# How a nanobody sits on a response regulator receiver

The starting design is a nanobody that lays CDR2 and CDR3 against a strand and the neighboring loops of a response regulator receiver protein from Desulfotignum.

Target: MKIILVDDETKFINMLARRLSLRGLDADVAYSGEQALEKAAQTRYDIAVLDMKMPGMSGLALKNKLLKKLPDIKFIFVTGHGGVDKNGNSDLSEEIFLAKPLNIDTLIDTIQQQIHPHK

Starting nanobody: QVQLQESGGGLVQAGDSLRLSCAASGRISSDYAMGWFRQAPGKEREFVAASFLMTFYADSVKGRFTISRNNAKNTVYLQMNSLKPEDTAVYYCVASTNPVLRPANRADSYDYWGQGTQVTVSS

Computed backbone of the complex, before any changes:
């Protein structure tokens, strides 16, 4: 299972990757949408954990580009305060969201459910 | 635990507006999802709109319907403008107390359902 974490808050996302590693889940990190796409060209990820609010490339734009490269990839979106679009996001109604501040046990359970949904 | 009570349904003409309200009792916070599904006669329940940390709409209602919340009252609203006969349905308020919002457009993402309120749009 290959996981990529994408968030421009470098210290936060590196800490998250470390916490996942202590639980036996190895994850690559990317600090921008462009970096995530470069890594996805070299590695087949099963799950992307995407921050909704990033400079330059939104989580929705990144999702659409990742799907073109990796059609079977699953998504978990992480959102904090103030990230909500006033027009709504019908394109995201099929996706899973977690609120910040992120609970690590909740994230792990969500990742496992996305990979093994019949459990 | 959580009980949902819809109000504001009724009979209107095409082009009219209507506002639905749903009051939640019990332990529910602004971090939980609330939303609306609808079911027309002889059809499956259909996602309409949801409010979590962001808003979600079905394509069929986007631009015409607006979901909003008053967290102090534990109440969610659905403002329905430019109503069409195709909007005729029983409208159900829904809520989830799970900090994870599974797909907003799936009925099994929601733990609590109201009894429904009838909206009828005549041509």
């Amino acid at each position: 299972m290959k996981i990529i974490l994408v968030d421009d808050e470098t210290k936060f996302i590196n800490m998250l990757a470390r916490r996942l590693s202590l639980r036996g889940l190895d994850a690559d990190v990317a600090y921008s949408g462009e970096q995530a796409l470069e890594k996805a060209a070299q590695t087949r990820y099963d799950i992307a954990v995407l921050d909704m609010k990033m400079p330059g490339m939104s989580g929705l734009a990144l999702k659409n580009k990742l799907l073109k490269k990796l059609p079977d990839i699953k998504f978990i979106f992480v959102t904090g305060h103030g990230g909500v679009d006033k027009n709504g996001n019908s394109d995201l109604s099929e996706e899973i969201f977690l609120a910040k501040p992120l609970n690590i046990d909740t994230l792990i359970d969500t990742i496992q459910q996305q990979i093994h949904p019949h459990k | 635990q959580v009980q949902l009570q819809e109000s504001g349904g009724g009979l209107v003409q095409a082009g009219d507006s209507l506002r639905l309200s749903c009051a939640a009792s019990g332990r529910i916070s602004s971090d939980y999802a609330m939303g609306w599904f609808r079911q027309a006669p002889g059809k499956e329940r259909e996602f309409v709109a949801a409010s979590f940390l962001m808003t979600f709409y079905a394509d069929s209602v986007k631009g015409r319907f607006t979901i909003s919340r008053n967290n102090a009252k534990n109440t969610v609203y659905l403002q329905m403008n430019s109503l069409k006969p195709e909007d005729t349905a029983v409208y159900y308020c829904v809520a989830s107390t799970n900090p994870v919002l599974r797909p907003a457009n799936r009925a099994d993402s929601y733990d609590y359902w109201g009894q429904g309120t009838q909206v009828t749009v005549s041509s």

Numbering is sequential along each chain, with no antibody scheme. In CDR2, binder F52, M54 and F56 gather around target F97, while binder L53 rests on target T79 and A99. CDR3 makes backbone hydrogen bonds to target F97 and S93. The structures and outcomes here are all computed, so read every effect on binding as a prediction.

Each variant is built on the reference, meaning the best design so far, and every edit is to the binder.

## Around target F97

With F52L/R102I, computed binding goes down sharply. Binder F52 lies against target F97 in the reference, and binder R102 only grazes target E95 and I96. The variant has no reliable placement, so neither edit can be singled out.

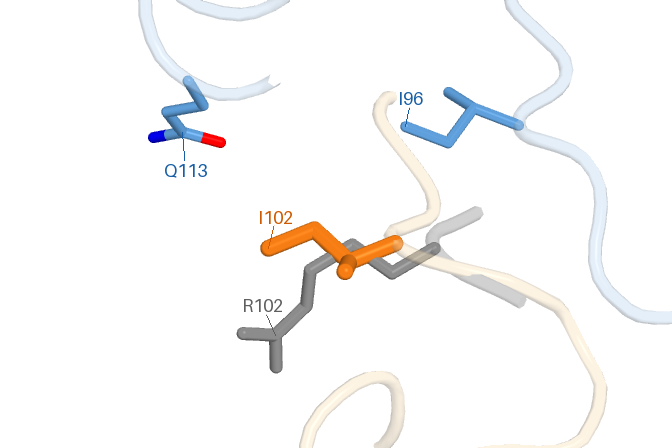
R102I beside target I96 and Q113, with the old side chain gray, the new one orange and target residues blue. Each close-up shows one of several predicted models, with close polar atoms joined by dashes; some don't hold up in repeat predictions, and the text doesn't count them.

M54I/P99S/P103G/A104P is predicted to improve binding and becomes the reference. Binder I54 stays on target F97 while trading target V84 and N89 for G83, and binder S99 remains a glancing contact. Binder G103 exchanges packing on target E94 for a backbone hydrogen bond with target E95. Binder P104 gives up alanine's backbone bond to target S93 but still packs there and now reaches target F97. Binder F52 and L53 also gain packing.

Moving the proline from 103 to 104 may help CDR3 follow the target backbone, though no edit is tested alone.

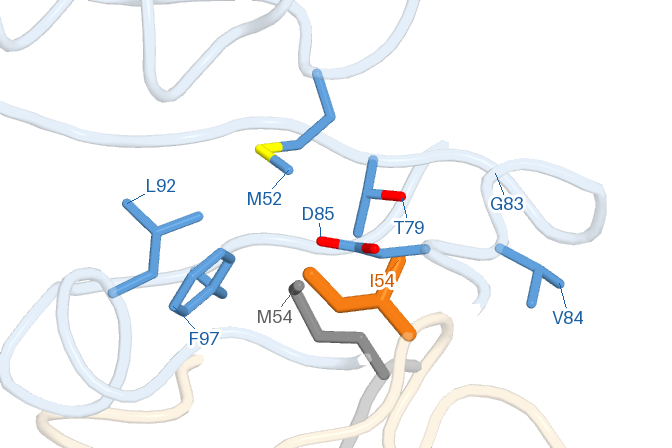
M54I among target M52, G83, V84 and F97.

Under V100M/P104Y, the modelled interface deteriorates greatly. The methionine keeps target L98 and adds I96. The tyrosine reaches target L92 and the backbone of N89, but leaves target F97. Meanwhile binder F52, I54 and F56 each lose some packing, which suggests that the added bulk disturbs the CDR2 cluster.

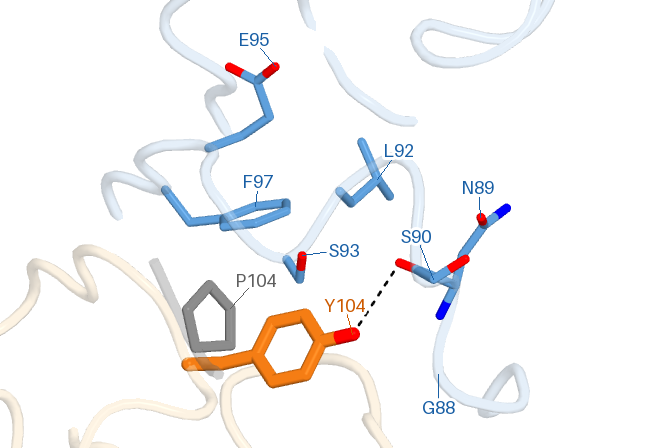
P104Y near target N89, L92, S93 and F97.

L101Y/R102Y is expected to hurt badly. In the current reference, binder L101 pairs its backbone with target F97, and binder R102 lies along target I96 and hydrogen-bonds to target Q113. The rings may fit poorly here, but the variant's pose is too uncertain to show it.

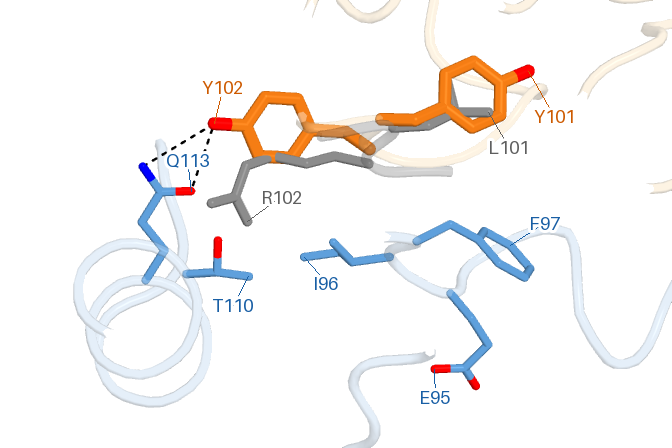
L101Y and R102Y beside target I96, F97 and Q113.

F52P is far inferior by the score. The binder's phenylalanine spans target T79, F97, L98 and A99, and with proline no dependable complex emerges. Proline removes both the aromatic surface and a backbone NH, so lost packing and a distorted CDR2 are both plausible causes.

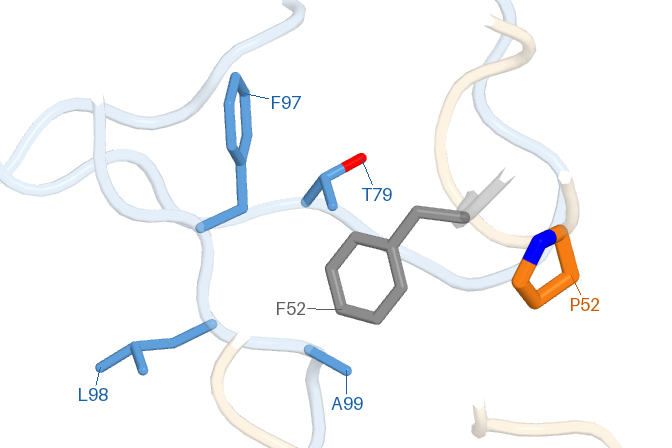
F52P facing target T79, F97, L98 and A99.

G103E sends computed binding steeply down. The glycine pairs with the backbone of target E95, whereas the variant cannot be placed with confidence. The loop may need glycine's conformational freedom, and a negative charge near target E94 and E95 could add to the cost.

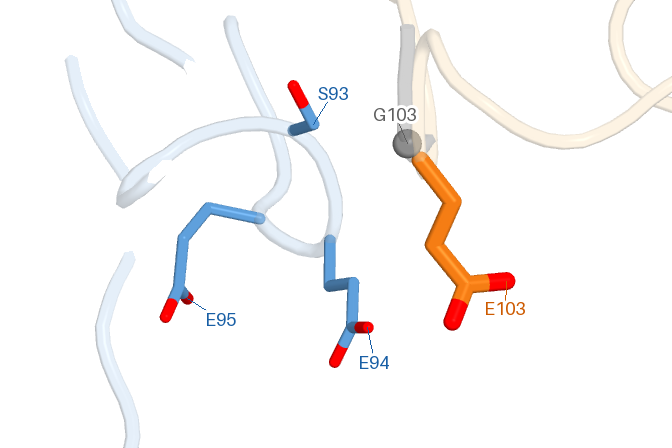
G103E alongside target S93, E94 and E95.

S30T/F52W/I54L/G103V is predicted to impair binding severely. Binder S30 only brushes target H81, but binder F52 and I54 both contact target F97, and binder G103 bonds to target E95. With no trustworthy pose for the variant, the loss cannot be divided among the edits.

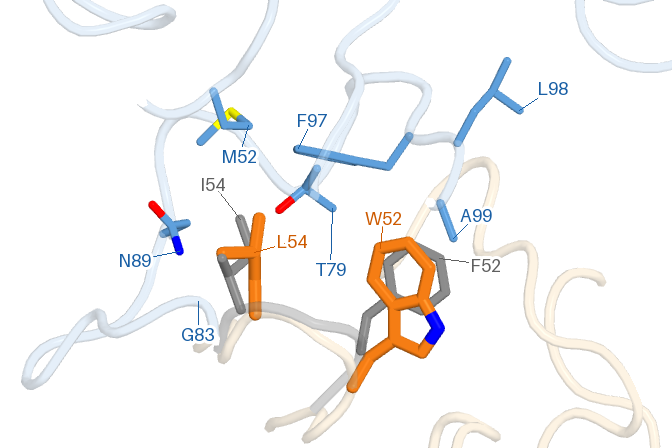
I54L and F52W among target M52, T79, F97 and A99.

## Along the target loop from D85 to E95

N105S leaves computed binding about level, and the reference stays. Serine keeps asparagine's backbone bond and packing with target S93, adds a side-chain bond to that backbone, and replaces packing on target E94 with a hydrogen bond. Either small polar residue seems to suit this polar stretch.

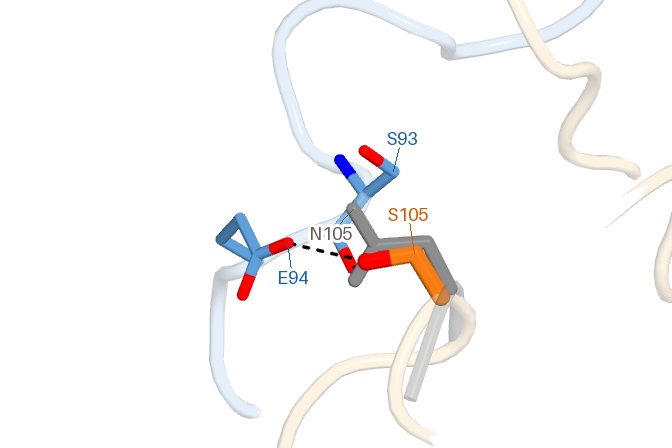
N105S next to target S93 and E94.

T55A/D59N is expected to make little difference and is not carried forward. Alanine loses threonine's hydrogen bond to the backbone of target D85, but its own backbone bonds to target N89. Asparagine bonds to target S90 as aspartate does, while binder I54 slips off target F97. These gains and losses may roughly cancel.

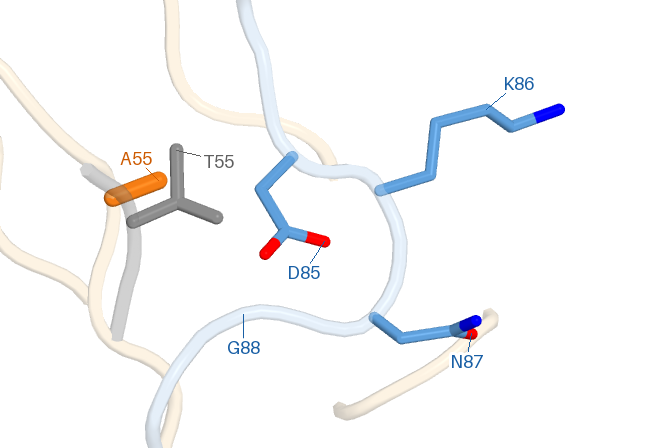
T55A beside target D85, K86, N87 and G88.

With R102T/P104S, the modelled interface deteriorates heavily. Threonine probably lacks arginine's reach to target I96 and Q113, and serine lacks the rigid ring that proline sets against target S93 and F97. Either could matter, as no clear binding mode remains to inspect.

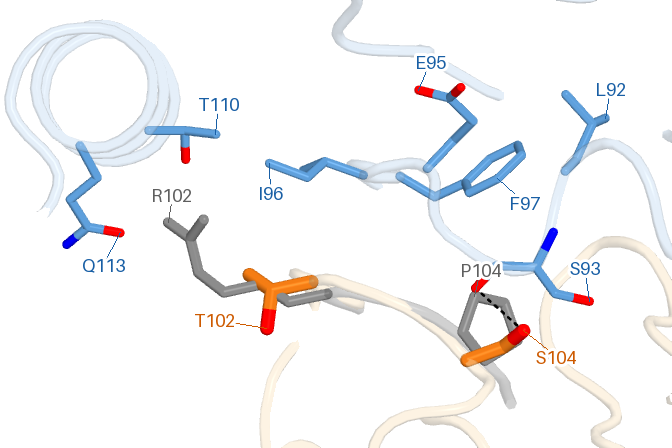
R102T and P104S near target S93, I96, F97 and Q113.

## The rim and the CDR2 face

S30G/N98S is superior by the score, so both edits enter the reference. Binder 30 loses its faint touch on target H81, binder 98 has no steady contact before or after, and binder F52 comes off target L98. The contacts do not explain the gain.

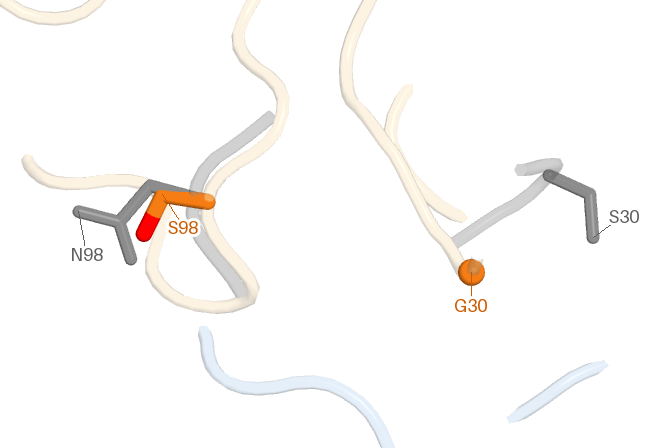
S30G and N98S, with the old binder laid onto the new pose and no target residue close enough to draw.

For F52V/I54L/T55V/V100L, computed binding falls a long way. Binder F52 and I54 share target F97 in the reference, binder T55 bonds to target D85 and N89, and binder V100 covers target L98. All the replacements are hydrophobic, yet the variant finds no convincing pose. Side-chain shape or the threonine hydroxyl may matter more than hydrophobicity alone.

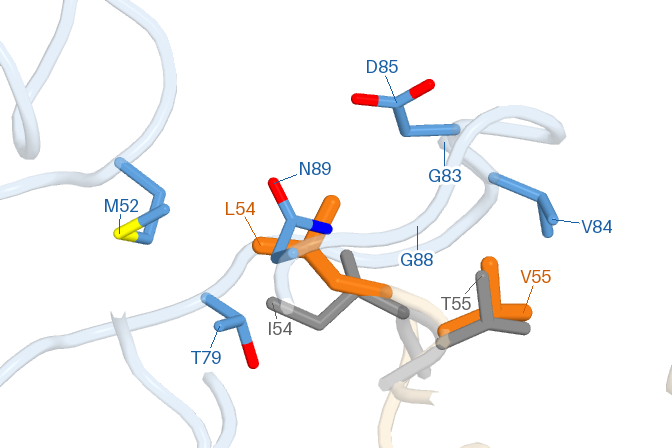
I54L and T55V near target M52, V84, D85 and N89.

L53G is predicted to impair binding. Leucine covers target T79, G80, H81 and A99, and glycine exchanges all that for a backbone bond with target G83. Binder F52 regains target L98, but binder I54 loses target F97. The new bond apparently cannot repay the lost packing.

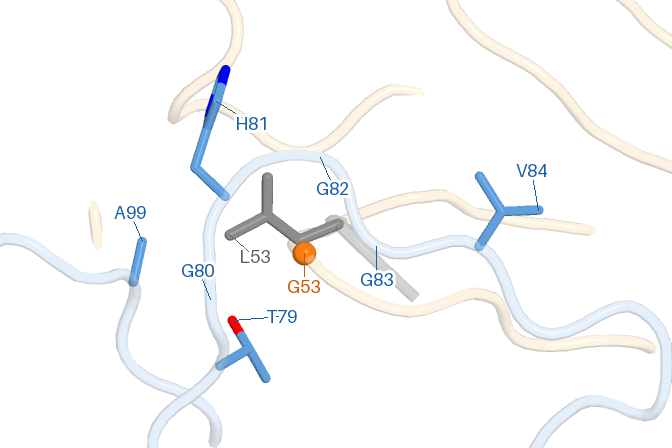
L53G among target T79, G80, H81, G83 and A99.

## CDR3 against target S93 to E95

N105L is expected to hurt a great deal. Leucine still touches target S93, but asparagine's backbone bond there and its packing on target E94 disappear. Binder F52, T55 and F56 lose contacts too. Since serine is tolerated, this position probably needs a compact polar side chain to keep its backbone seated.

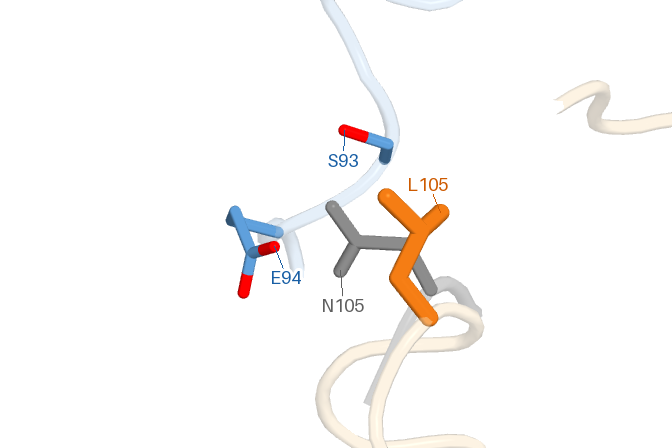
N105L next to target S93 and E94.

S99G/P104Q comes out much inferior by the score. Binder S99 only skims the target, while binder P104 sits on target S93 and F97. Both edits could loosen CDR3, though the variant's placement is too doubtful to confirm that.

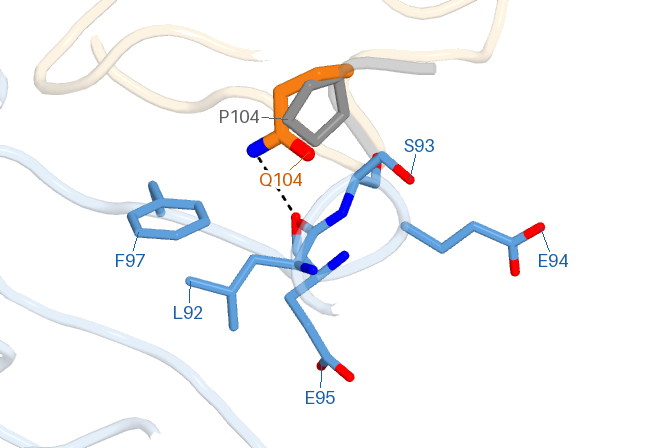
P104Q beside target L92, S93 and F97.

After G103I, computed binding drops steeply. Isoleucine keeps the backbone bond with target E95 and packs on target E94, which binder N105 no longer does. That small exchange hardly explains so large a loss. Taken with G103E, it suggests that the present loop shape favors glycine for reasons beyond charge.

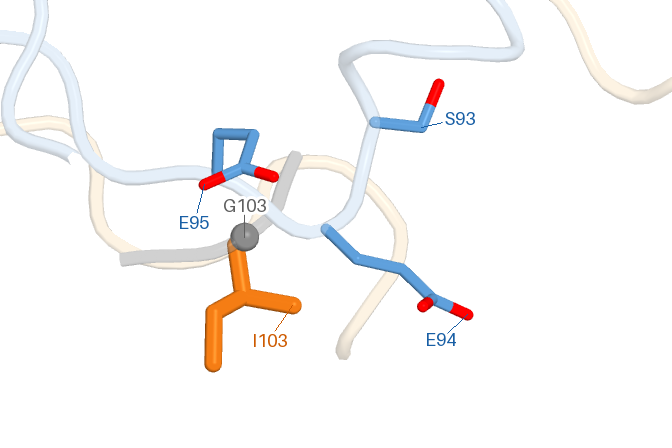
G103I alongside target S93, E94 and E95.

## Around target A99 and CDR1

F52W/P104L is predicted to impair binding greatly. Tryptophan keeps target F97 and A99 and adds T79. Leucine makes a backbone bond with target S93 but lacks proline's packing on target S93 and F97. Binder F56 and K62 gain loop contacts, while binder T55 loses its bonds to target N89. The binder may be shifting along that loop, and either edit could be responsible.

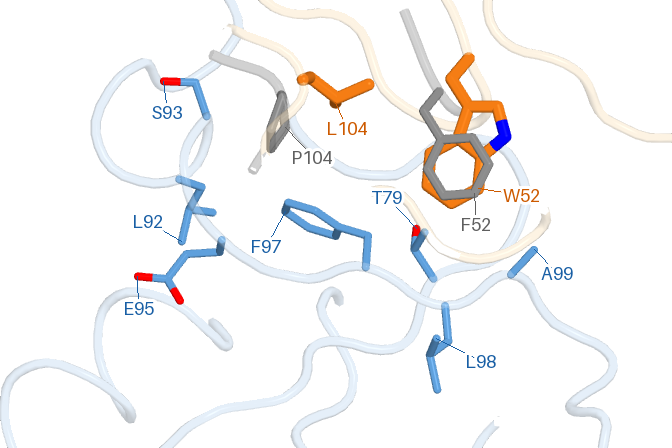
F52W and P104L near target T79, S93, F97 and A99.

With D31I, the modelled interface improves, and the edit is kept. Aspartate hydrogen-bonds to target H81 and touches target A99, whereas isoleucine makes no lasting contact. Instead, binder Y32 settles on target A99, and binder F52 extends to target T79 and L98. The benefit therefore looks indirect, coming through better seating of these aromatic rings.

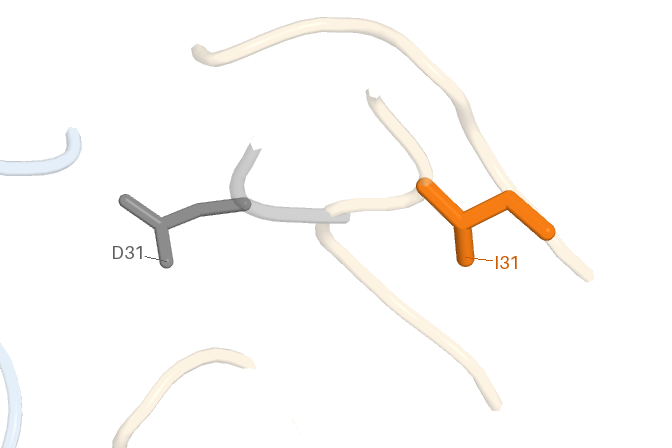
D31I, with the old binder laid onto the new pose and no target residue close enough to draw.

## What this target asks of a binder

The best design overall carries S30G/D31I/M54I/N98S/P99S/P103G/A104P. It is far superior to the start by the score, and its predicted interface is moderately confident.

Final nanobody: QVQLQESGGGLVQAGDSLRLSCAASGRISGIYAMGWFRQAPGKEREFVAASFLITFYADSVKGRFTISRNNAKNTVYLQMNSLKPEDTAVYYCVASTSSVLRGPNRADSYDYWGQGTQVTVSS

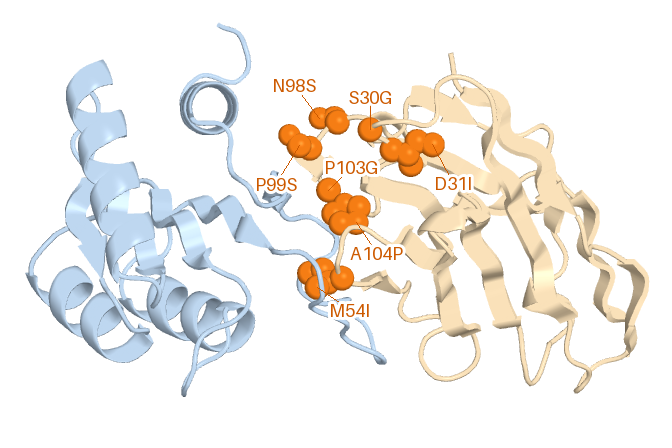
The whole final complex, with the target pale blue, the binder pale orange and side chains that differ from the start as orange spheres.

The predictions favor a hydrophobic cluster around target F97, formed by binder F52, I54, F56 and P104, with binder L53 and Y32 covering target A99. Single edits support keeping the aromatic ring at binder 52 and the aliphatic side chain at 53. The case for binder I54 and P104 rests on combined edits.

They also favor a CDR3 whose backbone pairs with target S93, E95, F97 and A99. That calls for glycine at binder 103 and a small polar residue, asparagine or serine, at 105. Binder V100 covers target L98, and the long binder R102 reaches target I96 and Q113, although neither is tested alone. At the rim, binder 31 does better as isoleucine than as aspartate, even without a steady contact of its own.

The changes to avoid, by these predictions, are proline at binder 52, stripping the side chain from 53, acidic or branched residues at 103, and leucine at 105. Replacing binder P104 also looks risky, since every combination that does so is predicted to bind far less well.